# Design review: an antibody Fv against a PqqD family protein

The target is a PqqD family protein from Gammaproteobacteria: MTYINQKRKEVRTIQIEQELMLHDPAVHKVYVLNPTAVCVWDLCDGKHTIEQMVAAVSTQFDNTAQADISEDVQQTLDWFSEYGLLEKKGS

The starting Fv, numbered sequentially along each chain, is: VH: QVQLVESGGGLVKPGGSLRLSCVSSGFTFDKSDMSWVRQAPGGGLEWVANIDNKGAIKYYVDSVKGRFTSSRDNTKNSLFLQLNSLRAEDTGIYYCTRNSGDLANWGQGTLVTVSS VL: DVVLTQSPLSLPVILGQPASISCRSSQSWEEDDSDNDLNWFQQRPGQSPRRLIYKATNKDSGVPERFSGSGSGTDFTLEISRVEAEDVGIYYCMQSLRKHPTFGQGTKVEIK

Folding the sequences together gives this model.
């Protein structure tokens, strides 16, 4: 488990309609987030809990069962961590 | 038995577009991450795109940034790759693969040729 | 990126004799809690790649006994104990650390 879900500040973003392009220049990788993942990404500021992220997604995307949203948020955070897009410790 | 069948390849001029499709069976598609791997004429393999089981996060290799778009339709067990602004270096065989942490299952591939 | 370097790139073989292909990784998996997640693929002429070995040493379903994988850390080997005519093709090593697959350059196996 990481300590804080916080975006790495080196990651650059470009808005593309309802999706967000992330560019990690340190490793030359590109990721495109769908609207749900954008919602989670925007809350990765080191100040929001996973429960708060689930609540925000539930409020913004009003057609998904609560249990599925919790799994989706956790999976999204796991992907961010595995791709190295988050800070592991306060930096 | 796992099956992956690609289609939509063809001959196109530089700057053109193609849409690749992959229809799958024999596994739980909506629980699987899916990838596209291409093989250049010289044999080299390159992982070009990935999409998670829900389409939340799509990965692309830098050389196709802004030109390729992957998508999926879980109700039809289908994976798609939209190829825009094609270049000669995009020529190759494009494979649909199931990505379960490795690339255990591959389709037969569909040939994309970009030539003037 | 994890760079995989295969050796040799061209391997002429004699039927019935052993053959060996090396793959060296620019990174070790031990640091990331991965278990030697190095894979070997065979691509016969006109076919798509087929996985032979996963996690360095485990044979995939239906792979002949003559194939074996070994190695750990940064150095990995695919061995064919007795080459048969159907073994002609290109062999690739692959790793997927942090869900980013990368491939070796390929080793073309041909009968002398």
């Amino acid at each position: 488990m990481t300590y804080i879900n916080q975006k790495r500040k080196e990651v650059r973003t470009i808005q593309i309609e309802q999706e967000l392009m992330l560019h990690d220049p340190a490793v030359h990788k590109v990721y495109v987030l769908n609207p749900t993942a954008v919602c989670v990404w925007d809350l990765c500021d080191g100040k929001h809990t996973i429960e708060q992220m689930v609540a925000a997604v539930s409020t913004q995307f009003d057609n998904t069962a609560q249990a599925d949203i919790s799994e989706d948020v956790q999976q999204t955070l796991d992907w961010f961590s595995e791709y190295g897009l988050l800070e592991k410790k306060g930096s | 038995q796992v099956q992956l069948v690609e289609s939509g390849g063809g001959l196109v001029k530089p700057g053109g577009s193609l849409r690749l499709s992959c229809v799958s069976s024999g596994f739980t598609f909506d629980k699987s991450d899916m990838s596209w791997v291409r093989q250049a004429p010289g044999g080299g393999l390159e992982w070009v795109a990935n999409i998670d089981n829900k389409g939340a996060i799509k990965y692309y290799v830098d050389s196709v940034k802004g030109r390729f778009t992957s998508s999926r339709d879980n109700t039809k067990n289908s994976l798609f790759l939209q190829l825009n602004s094609l270049r000669a270096e995009d020529t190759g065989i494009y494979y649909c693969t199931r990505n379960s942490g490795d690339l255990a299952n591959w389709g037969q591939g569909t040939l994309v040729t970009v030539s003037s | 990126d994890v760079v995989l370097t295969q050796s040799p790139l061209s391997l002429p073989v004699i039927l019935g004799q052993p053959a060996s292909i090396s793959c060296r990784s620019s990174q070790s998996w031990e640091e990331d809690d991965s278990d030697n997640d190095l894979n070997w693929f065979q691509q016969r002429p006109g076919q798509s790649p087929r996985r032979l070995i996963y996690k360095a040493t485990n044979k995939d379903s239906g792979v002949p006994e003559r194939f074996s994988g070994s190695g750990s850390g940064t150095d990995f080997t695919l061995e064919i104990s007795r080459v048969e005519a159907e073994d002609v093709g290109i062999y690739y090593c692959m790793q997927s650390l942090r869900k980013h697959p990368t491939f070796g350059q390929g080793t073309k196996v041909e009968i002398k």

All structures and binding effects described here are computed predictions, not measurements.

## 1. Heavy Asp33→Gln/Ala56→Pro/Lys58→Gly

After heavy Asp33→Gln/Ala56→Pro/Lys58→Gly, the predicted interface is far less stable, so the starting Fv remains the working design. There, heavy Asp33 rests against target Trp79, heavy Ala56 and Lys58 form backbone hydrogen bonds with target Asn34 and Val32, and the lysine also makes a salt bridge to target Glu19. The variant cannot be placed reliably on the target. Proline and glycine may disrupt the backbone pairing, but this design does not separate the three substitutions.

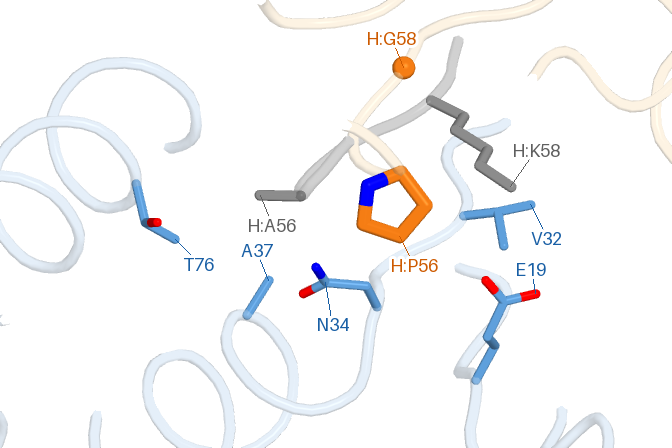
Heavy Ala56→Pro/Lys58→Gly is laid onto the earlier pose, with old side chains gray, new ones orange, and target residues, including Glu19, Val32 and Asn34, blue. Each close-up shows one of several predicted models, with close polar atoms joined by dashes; a bond that most other predictions lack is treated as absent in the text.

## 2. Heavy Lys58→Arg

Heavy Lys58→Arg seems favorable to predicted binding, and this variant becomes the working design. Arginine keeps the salt bridge to target Glu19 and the backbone bond to target Val32, and now also packs against that valine. Its longer side chain plausibly serves both partners at once. Elsewhere, heavy Asp62 gains a backbone bond to target His28, while heavy Asn53 loses its hydrogen bond to target Gln75 and heavy Lys65 leaves target Met21.

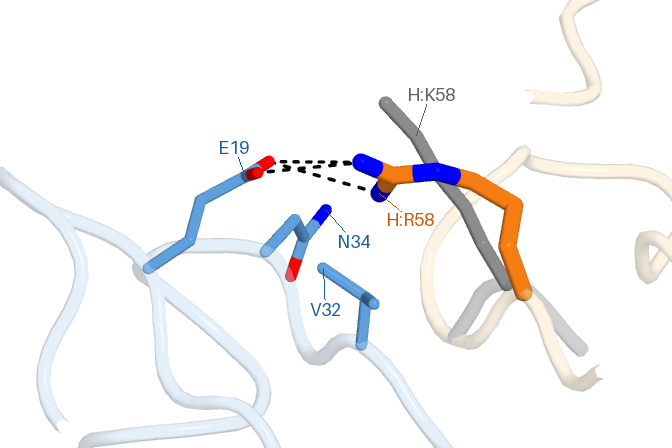
Heavy Lys58→Arg is shown with target Glu19, Val32 and Asn34.

## 3. Heavy Lys54→Tyr

One would expect the heavy Lys54→Tyr variant to bind more weakly than the working design, and it is set aside. Both side chains lie against target Trp79, but only lysine forms a salt bridge with target Asp72. An aromatic ring apparently does not make up for the lost charge pair.

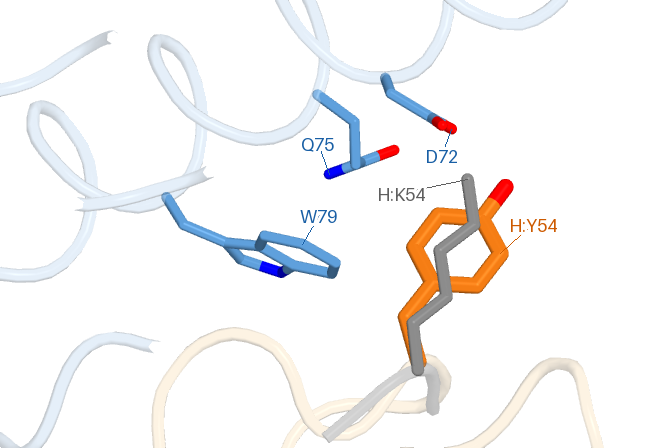
Heavy Lys54→Tyr is shown with target Asp72, Gln75 and Trp79.

## 4. Heavy Ile57→Val/light His100→Asn

Heavy Ile57→Val/light His100→Asn leaves predicted binding about the same and is not adopted. Valine keeps the isoleucine's contacts with target Tyr31, Trp79, Phe80 and Tyr83, and adds target Leu33. Light His100 touches target Lys29 and hydrogen-bonds to target Tyr31, whereas asparagine bonds to the lysine. Heavy Asn50 and Asn53 gain hydrogen bonds, and heavy Asp62 loses its bond to target His23. The aromatic patch appears to accept either branched side chain, though the substitutions could be offsetting each other.

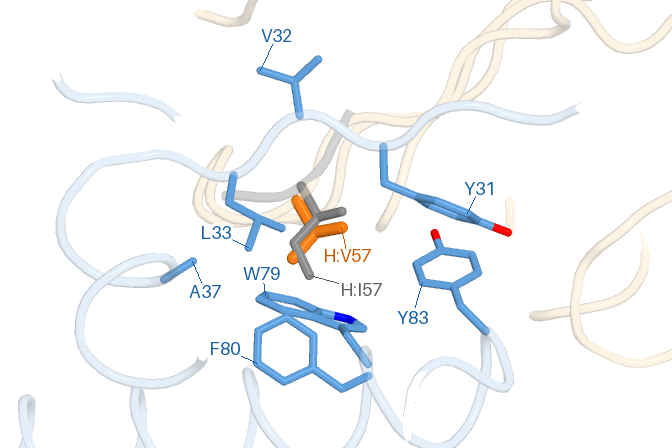
Heavy Ile57→Val is shown among target Tyr31, Leu33, Trp79, Phe80 and Tyr83.

## 5. Heavy Asp33→Met/heavy Arg58→Gly/light Arg98→Asp

Modelling heavy Asp33→Met/heavy Arg58→Gly/light Arg98→Asp suggests far poorer binding, and the working design stands. No dependable bound arrangement emerges. Beforehand, heavy Asp33 only grazes target Trp79, while light Arg98 bonds to target Tyr3 and lies against target Tyr83 and Gly84. Glycine at heavy 58 cannot pair with target Glu19 and may loosen the backbone, a plausible cause that is not tested alone.

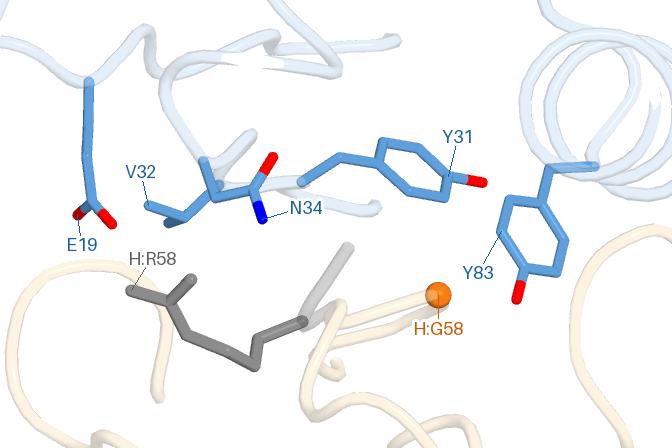
Heavy Arg58→Gly is laid onto the earlier pose near target Glu19, Tyr31 and Val32.

## 6. Heavy Asp33→Phe/Ala56→His

The modelled interface after heavy Asp33→Phe/Ala56→His is much less stable, and neither substitution is kept. Phenylalanine meets target Trp79 more fully than aspartate does. Histidine keeps the backbone bond to target Asn34 but trades the alanine's contact with that tryptophan for target Asn34, Thr36 and Asp72. Meanwhile, heavy Ile57 loses target Tyr83, and light Lys99 loses its salt bridge to target Glu82. Added bulk at either site may shift the Fv enough to spoil contacts farther away.

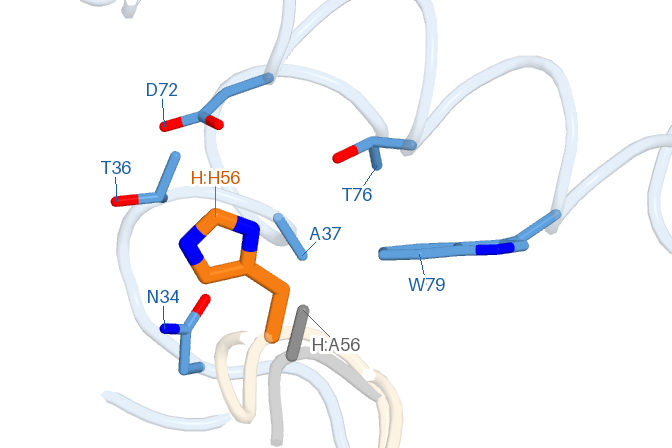
Heavy Ala56→His is shown with target Asn34, Thr36, Asp72 and Trp79.

## 7. Heavy Arg58→Tyr

Placed in the working design, heavy Arg58→Tyr appears strongly unfavorable to predicted binding, so arginine stays. Tyrosine preserves both the backbone bond and the packing with target Val32, but gives up the salt bridge to target Glu19. Because this is a lone substitution, it points to the positive charge as a major contribution of this position.

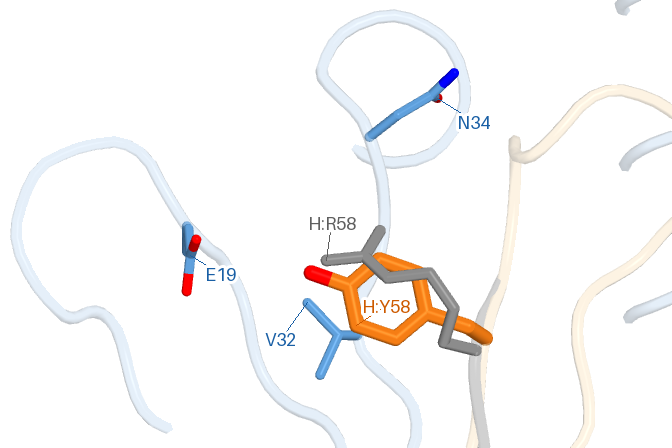
Heavy Arg58→Tyr is shown with target Glu19, Val32 and Asn34.

## 8. Heavy Arg58→Pro

The heavy Arg58→Pro variant is expected to bind far more weakly and is dropped. Its position on the target is uncertain, so the explanation rests on chemistry. Proline has no charge to offer target Glu19, and its ring constrains the backbone and removes the amide hydrogen, which probably upsets the pairing with target Val32 as well.

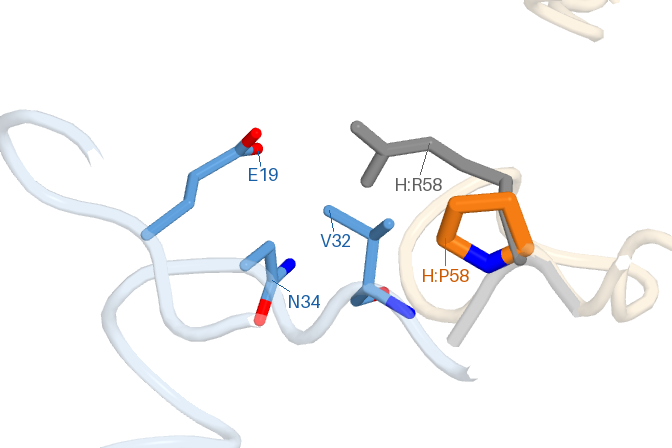
Heavy Arg58→Pro is laid onto the earlier pose beside target Glu19, Val32 and Asn34.

## 9. Heavy Ala56→Pro

Heavy Ala56→Pro is predicted to render the Fv a much less potent binder, and alanine is retained. Alanine pairs its backbone with target Asn34 and sits against target Trp79, whereas the proline variant yields no trustworthy complex. Proline likely distorts this paired stretch of CDR-H2. This substitution could have been enough to account for design 1, although the other two may have contributed there.

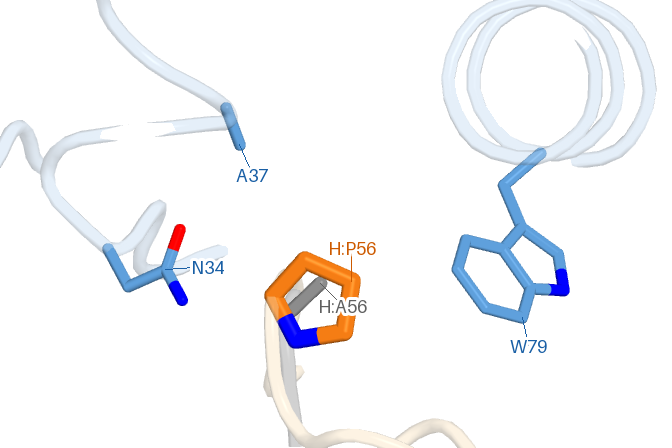
Heavy Ala56→Pro is shown with target Asn34, Ala37 and Trp79.

## 10. Heavy Arg58→Tyr/light Glu31→Asp

The prediction for heavy Arg58→Tyr/light Glu31→Asp suggests much poorer binding, and the pair is discarded. The variant has no well-defined placement. Light Glu31 only brushes target Met1 in the working design, while heavy Arg58 holds target Glu19. The tyrosine alone is very costly in design 7, so little can be concluded about shortening the light-chain glutamate.

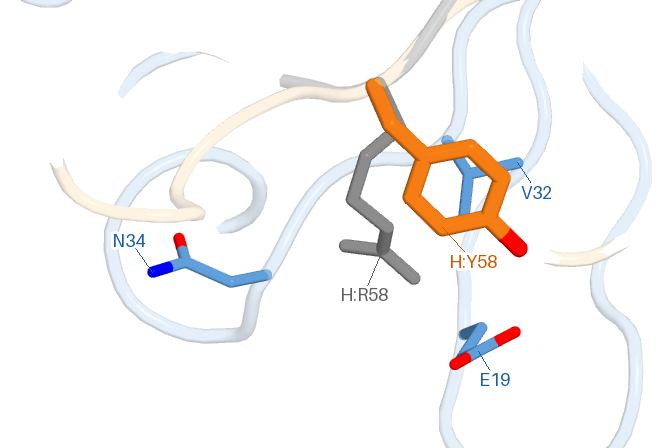
Heavy Arg58→Tyr is drawn beside target Glu19, Val32 and Asn34.

## 11. Heavy Asp52→Asn/heavy Tyr59→Lys/light His100→Val

With heavy Asp52→Asn/heavy Tyr59→Lys/light His100→Val, the computed interface is far less stable, and the working design is unchanged. Heavy 52 still meets target Trp79, and heavy 59 still meets target Tyr31 and Tyr83. Light Val100 stays against target Lys29 but cannot make the histidine's hydrogen bond to target Tyr31, and heavy Ala56 loses target Trp79. The missing bond may matter, or lysine may fit against the tyrosines less well than a ring does. These modest contact changes do not fully explain so large a drop.

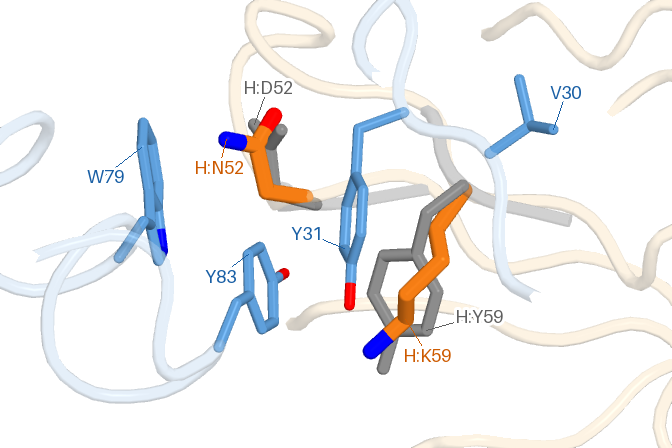
Heavy Asp52→Asn/Tyr59→Lys is shown with target Val30, Tyr31, Trp79 and Tyr83.

## 12. Light Arg98→Asn/His100→Asn

It seems that light Arg98→Asn/His100→Asn favors predicted binding, and both substitutions enter the working design. Light Arg98 contacts target Tyr3, Tyr83 and Gly84, but also brings its positive charge close to target Lys88. Its replacement only skims target Glu82. Light Asn100 remains against target Lys29 and hydrogen-bonds to it in place of target Tyr31, and heavy Tyr60 gains packing with target Val30.

Relief of charge repulsion may outweigh the lost arginine contacts. That would fit the neutral result of design 4, which also carries light Asn100, but neither substitution is tested alone.

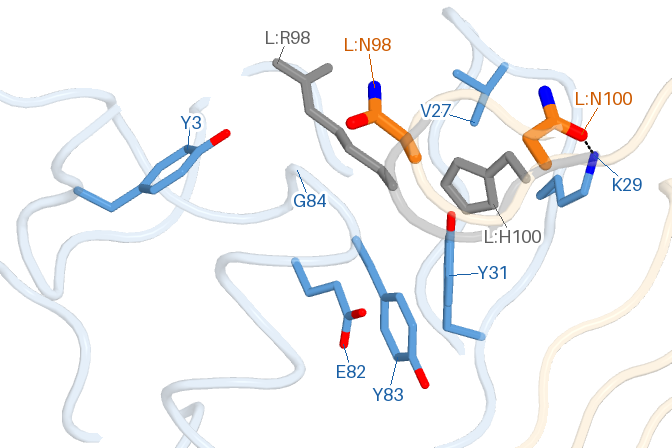
Light Arg98→Asn/His100→Asn is shown with target Tyr3, Lys29, Tyr31, Glu82 and Tyr83.

## 13. Heavy Asp102→Ser/light Pro101→Tyr

One would expect weaker binding from heavy Asp102→Ser/light Pro101→Tyr, which is not carried forward. Neither position touches the target consistently, before or after. Even so, heavy Trp47, Tyr60 and Asp62 lose contacts with target Lys29, Val30 and His23, respectively, while heavy Lys54 gains packing with target Asp72. The effect is presumably indirect, perhaps through the way the CDR3 loops support neighboring residues.

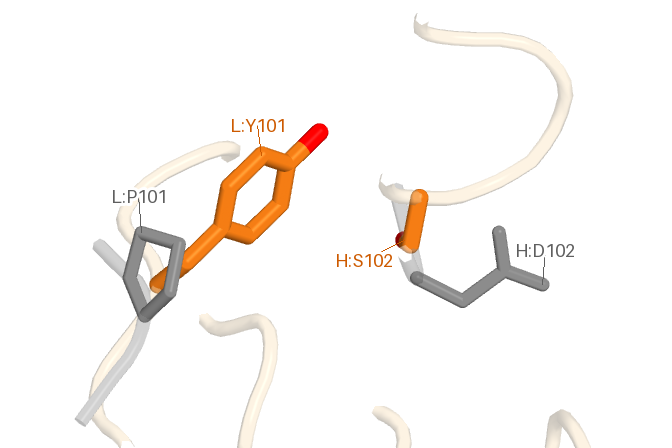
Heavy Asp102→Ser/light Pro101→Tyr is shown with no target residue near enough to draw.

## 14. Light Asn100→Asp

Light Asn100→Asp makes the Fv a less potent binder in the prediction, so asparagine stays. A salt bridge to target Lys29 replaces the hydrogen bond and packing with that residue. Heavy Asp62 also loses its bond to target His23, and heavy Lys54 gains packing with target Asp72. The new charge pair may not repay the cost of stripping water from a carboxylate.

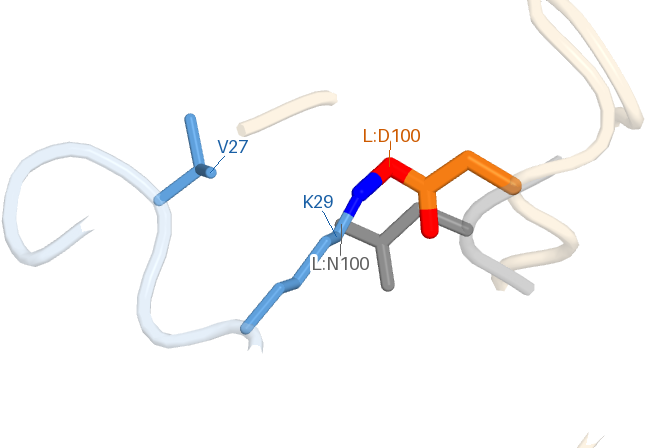
Light Asn100→Asp is shown with target Val27 and Lys29.

## 15. Heavy Gly55→Ser/light Lys99→Gly

Modelling heavy Gly55→Ser/light Lys99→Gly points to poorer binding, and the pair is rejected. Heavy 55 goes from a faint contact with target Asn34 to a backbone hydrogen bond. Light 99 loses its salt bridge to target Glu82, and heavy Trp47, Tyr59 and Tyr60 all lose some packing. Removing the lysine is the likelier cause, through lost charge or a looser CDR-L3, though the serine cannot be excluded.

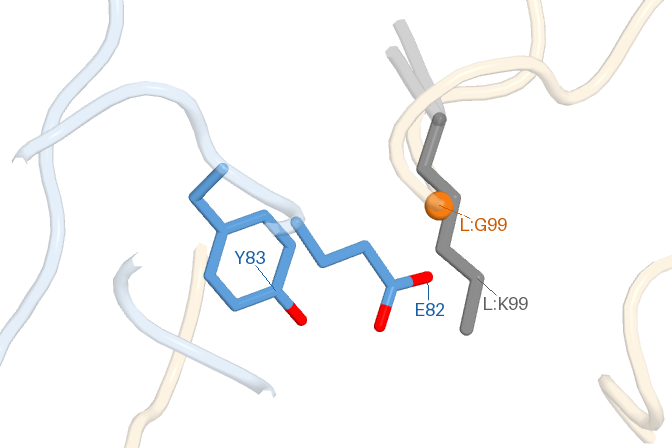
Light Lys99→Gly is shown with target Glu82 and Tyr83.

## 16. Heavy Asn53→Phe/heavy Gly55→Ser/light Asp37→Gln

After heavy Asn53→Phe/heavy Gly55→Ser/light Asp37→Gln, the predicted interface is more stable, and all three substitutions are kept. Heavy Asn53 scarcely reaches target Trp79, whereas phenylalanine lies against both it and target Gln75. Heavy 55 stays in marginal contact with target Asn34, light 37 has no lasting target contact in either form, and heavy Ile57 loses its contact with target Trp79. The new aromatic packing is the most apparent explanation, but it is not isolated.

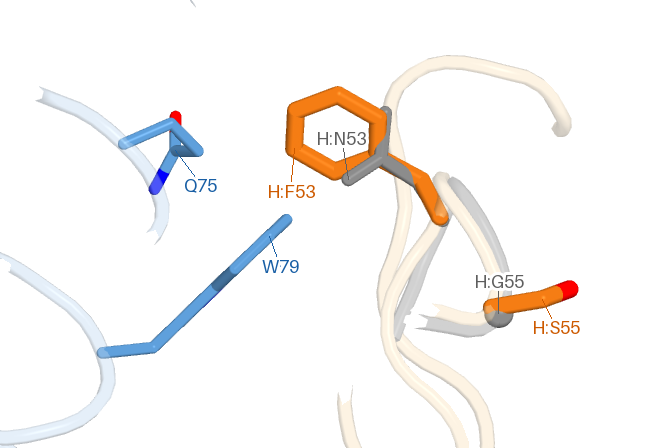
Heavy Asn53→Phe/Gly55→Ser is shown with target Gln75 and Trp79.

## What this target wants from a binder

Design 16 is the best overall and is predicted to bind far better than the starting Fv. It carries heavy Asn53→Phe/Gly55→Ser/Lys58→Arg and light Asp37→Gln/Arg98→Asn/His100→Asn, and its interface is modelled with confidence.

Its sequence is: VH: QVQLVESGGGLVKPGGSLRLSCVSSGFTFDKSDMSWVRQAPGGGLEWVANIDFKSAIRYYVDSVKGRFTSSRDNTKNSLFLQLNSLRAEDTGIYYCTRNSGDLANWGQGTLVTVSS VL: DVVLTQSPLSLPVILGQPASISCRSSQSWEEDDSDNQLNWFQQRPGQSPRRLIYKATNKDSGVPERFSGSGSGTDFTLEISRVEAEDVGIYYCMQSLNKNPTFGQGTKVEIK

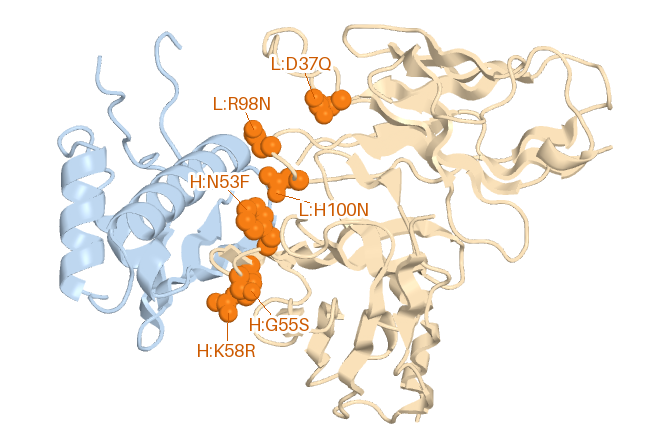
The whole final complex is shown with the target pale blue, the binder pale orange, and side chains that differ from the start as orange spheres.

The predictions favor an interface built on CDR-H2 and the adjoining framework, with heavy 56, 58 and 60 pairing their backbones with target Asn34, Val32 and Val30. They favor a small alanine at heavy 56 and a positive charge at heavy 58 for target Glu19, with arginine ahead of lysine. Lysines at heavy 54 and light 99 suit target Asp72 and Glu82.

The target's aromatic patch appears to prefer isoleucine or valine at heavy 57, tyrosine at heavy 59 and phenylalanine at heavy 53, although this evidence comes from combined substitutions. Neutral polar side chains are favored at light 98 and 100.

The predictions argue against proline in the paired backbone, removal of those three positive charges, and aspartate at light 100. More tentatively, they discourage added bulk at heavy 33 and 56 together, a positive charge near target Lys88, and replacing heavy Asp102 and light Pro101 together.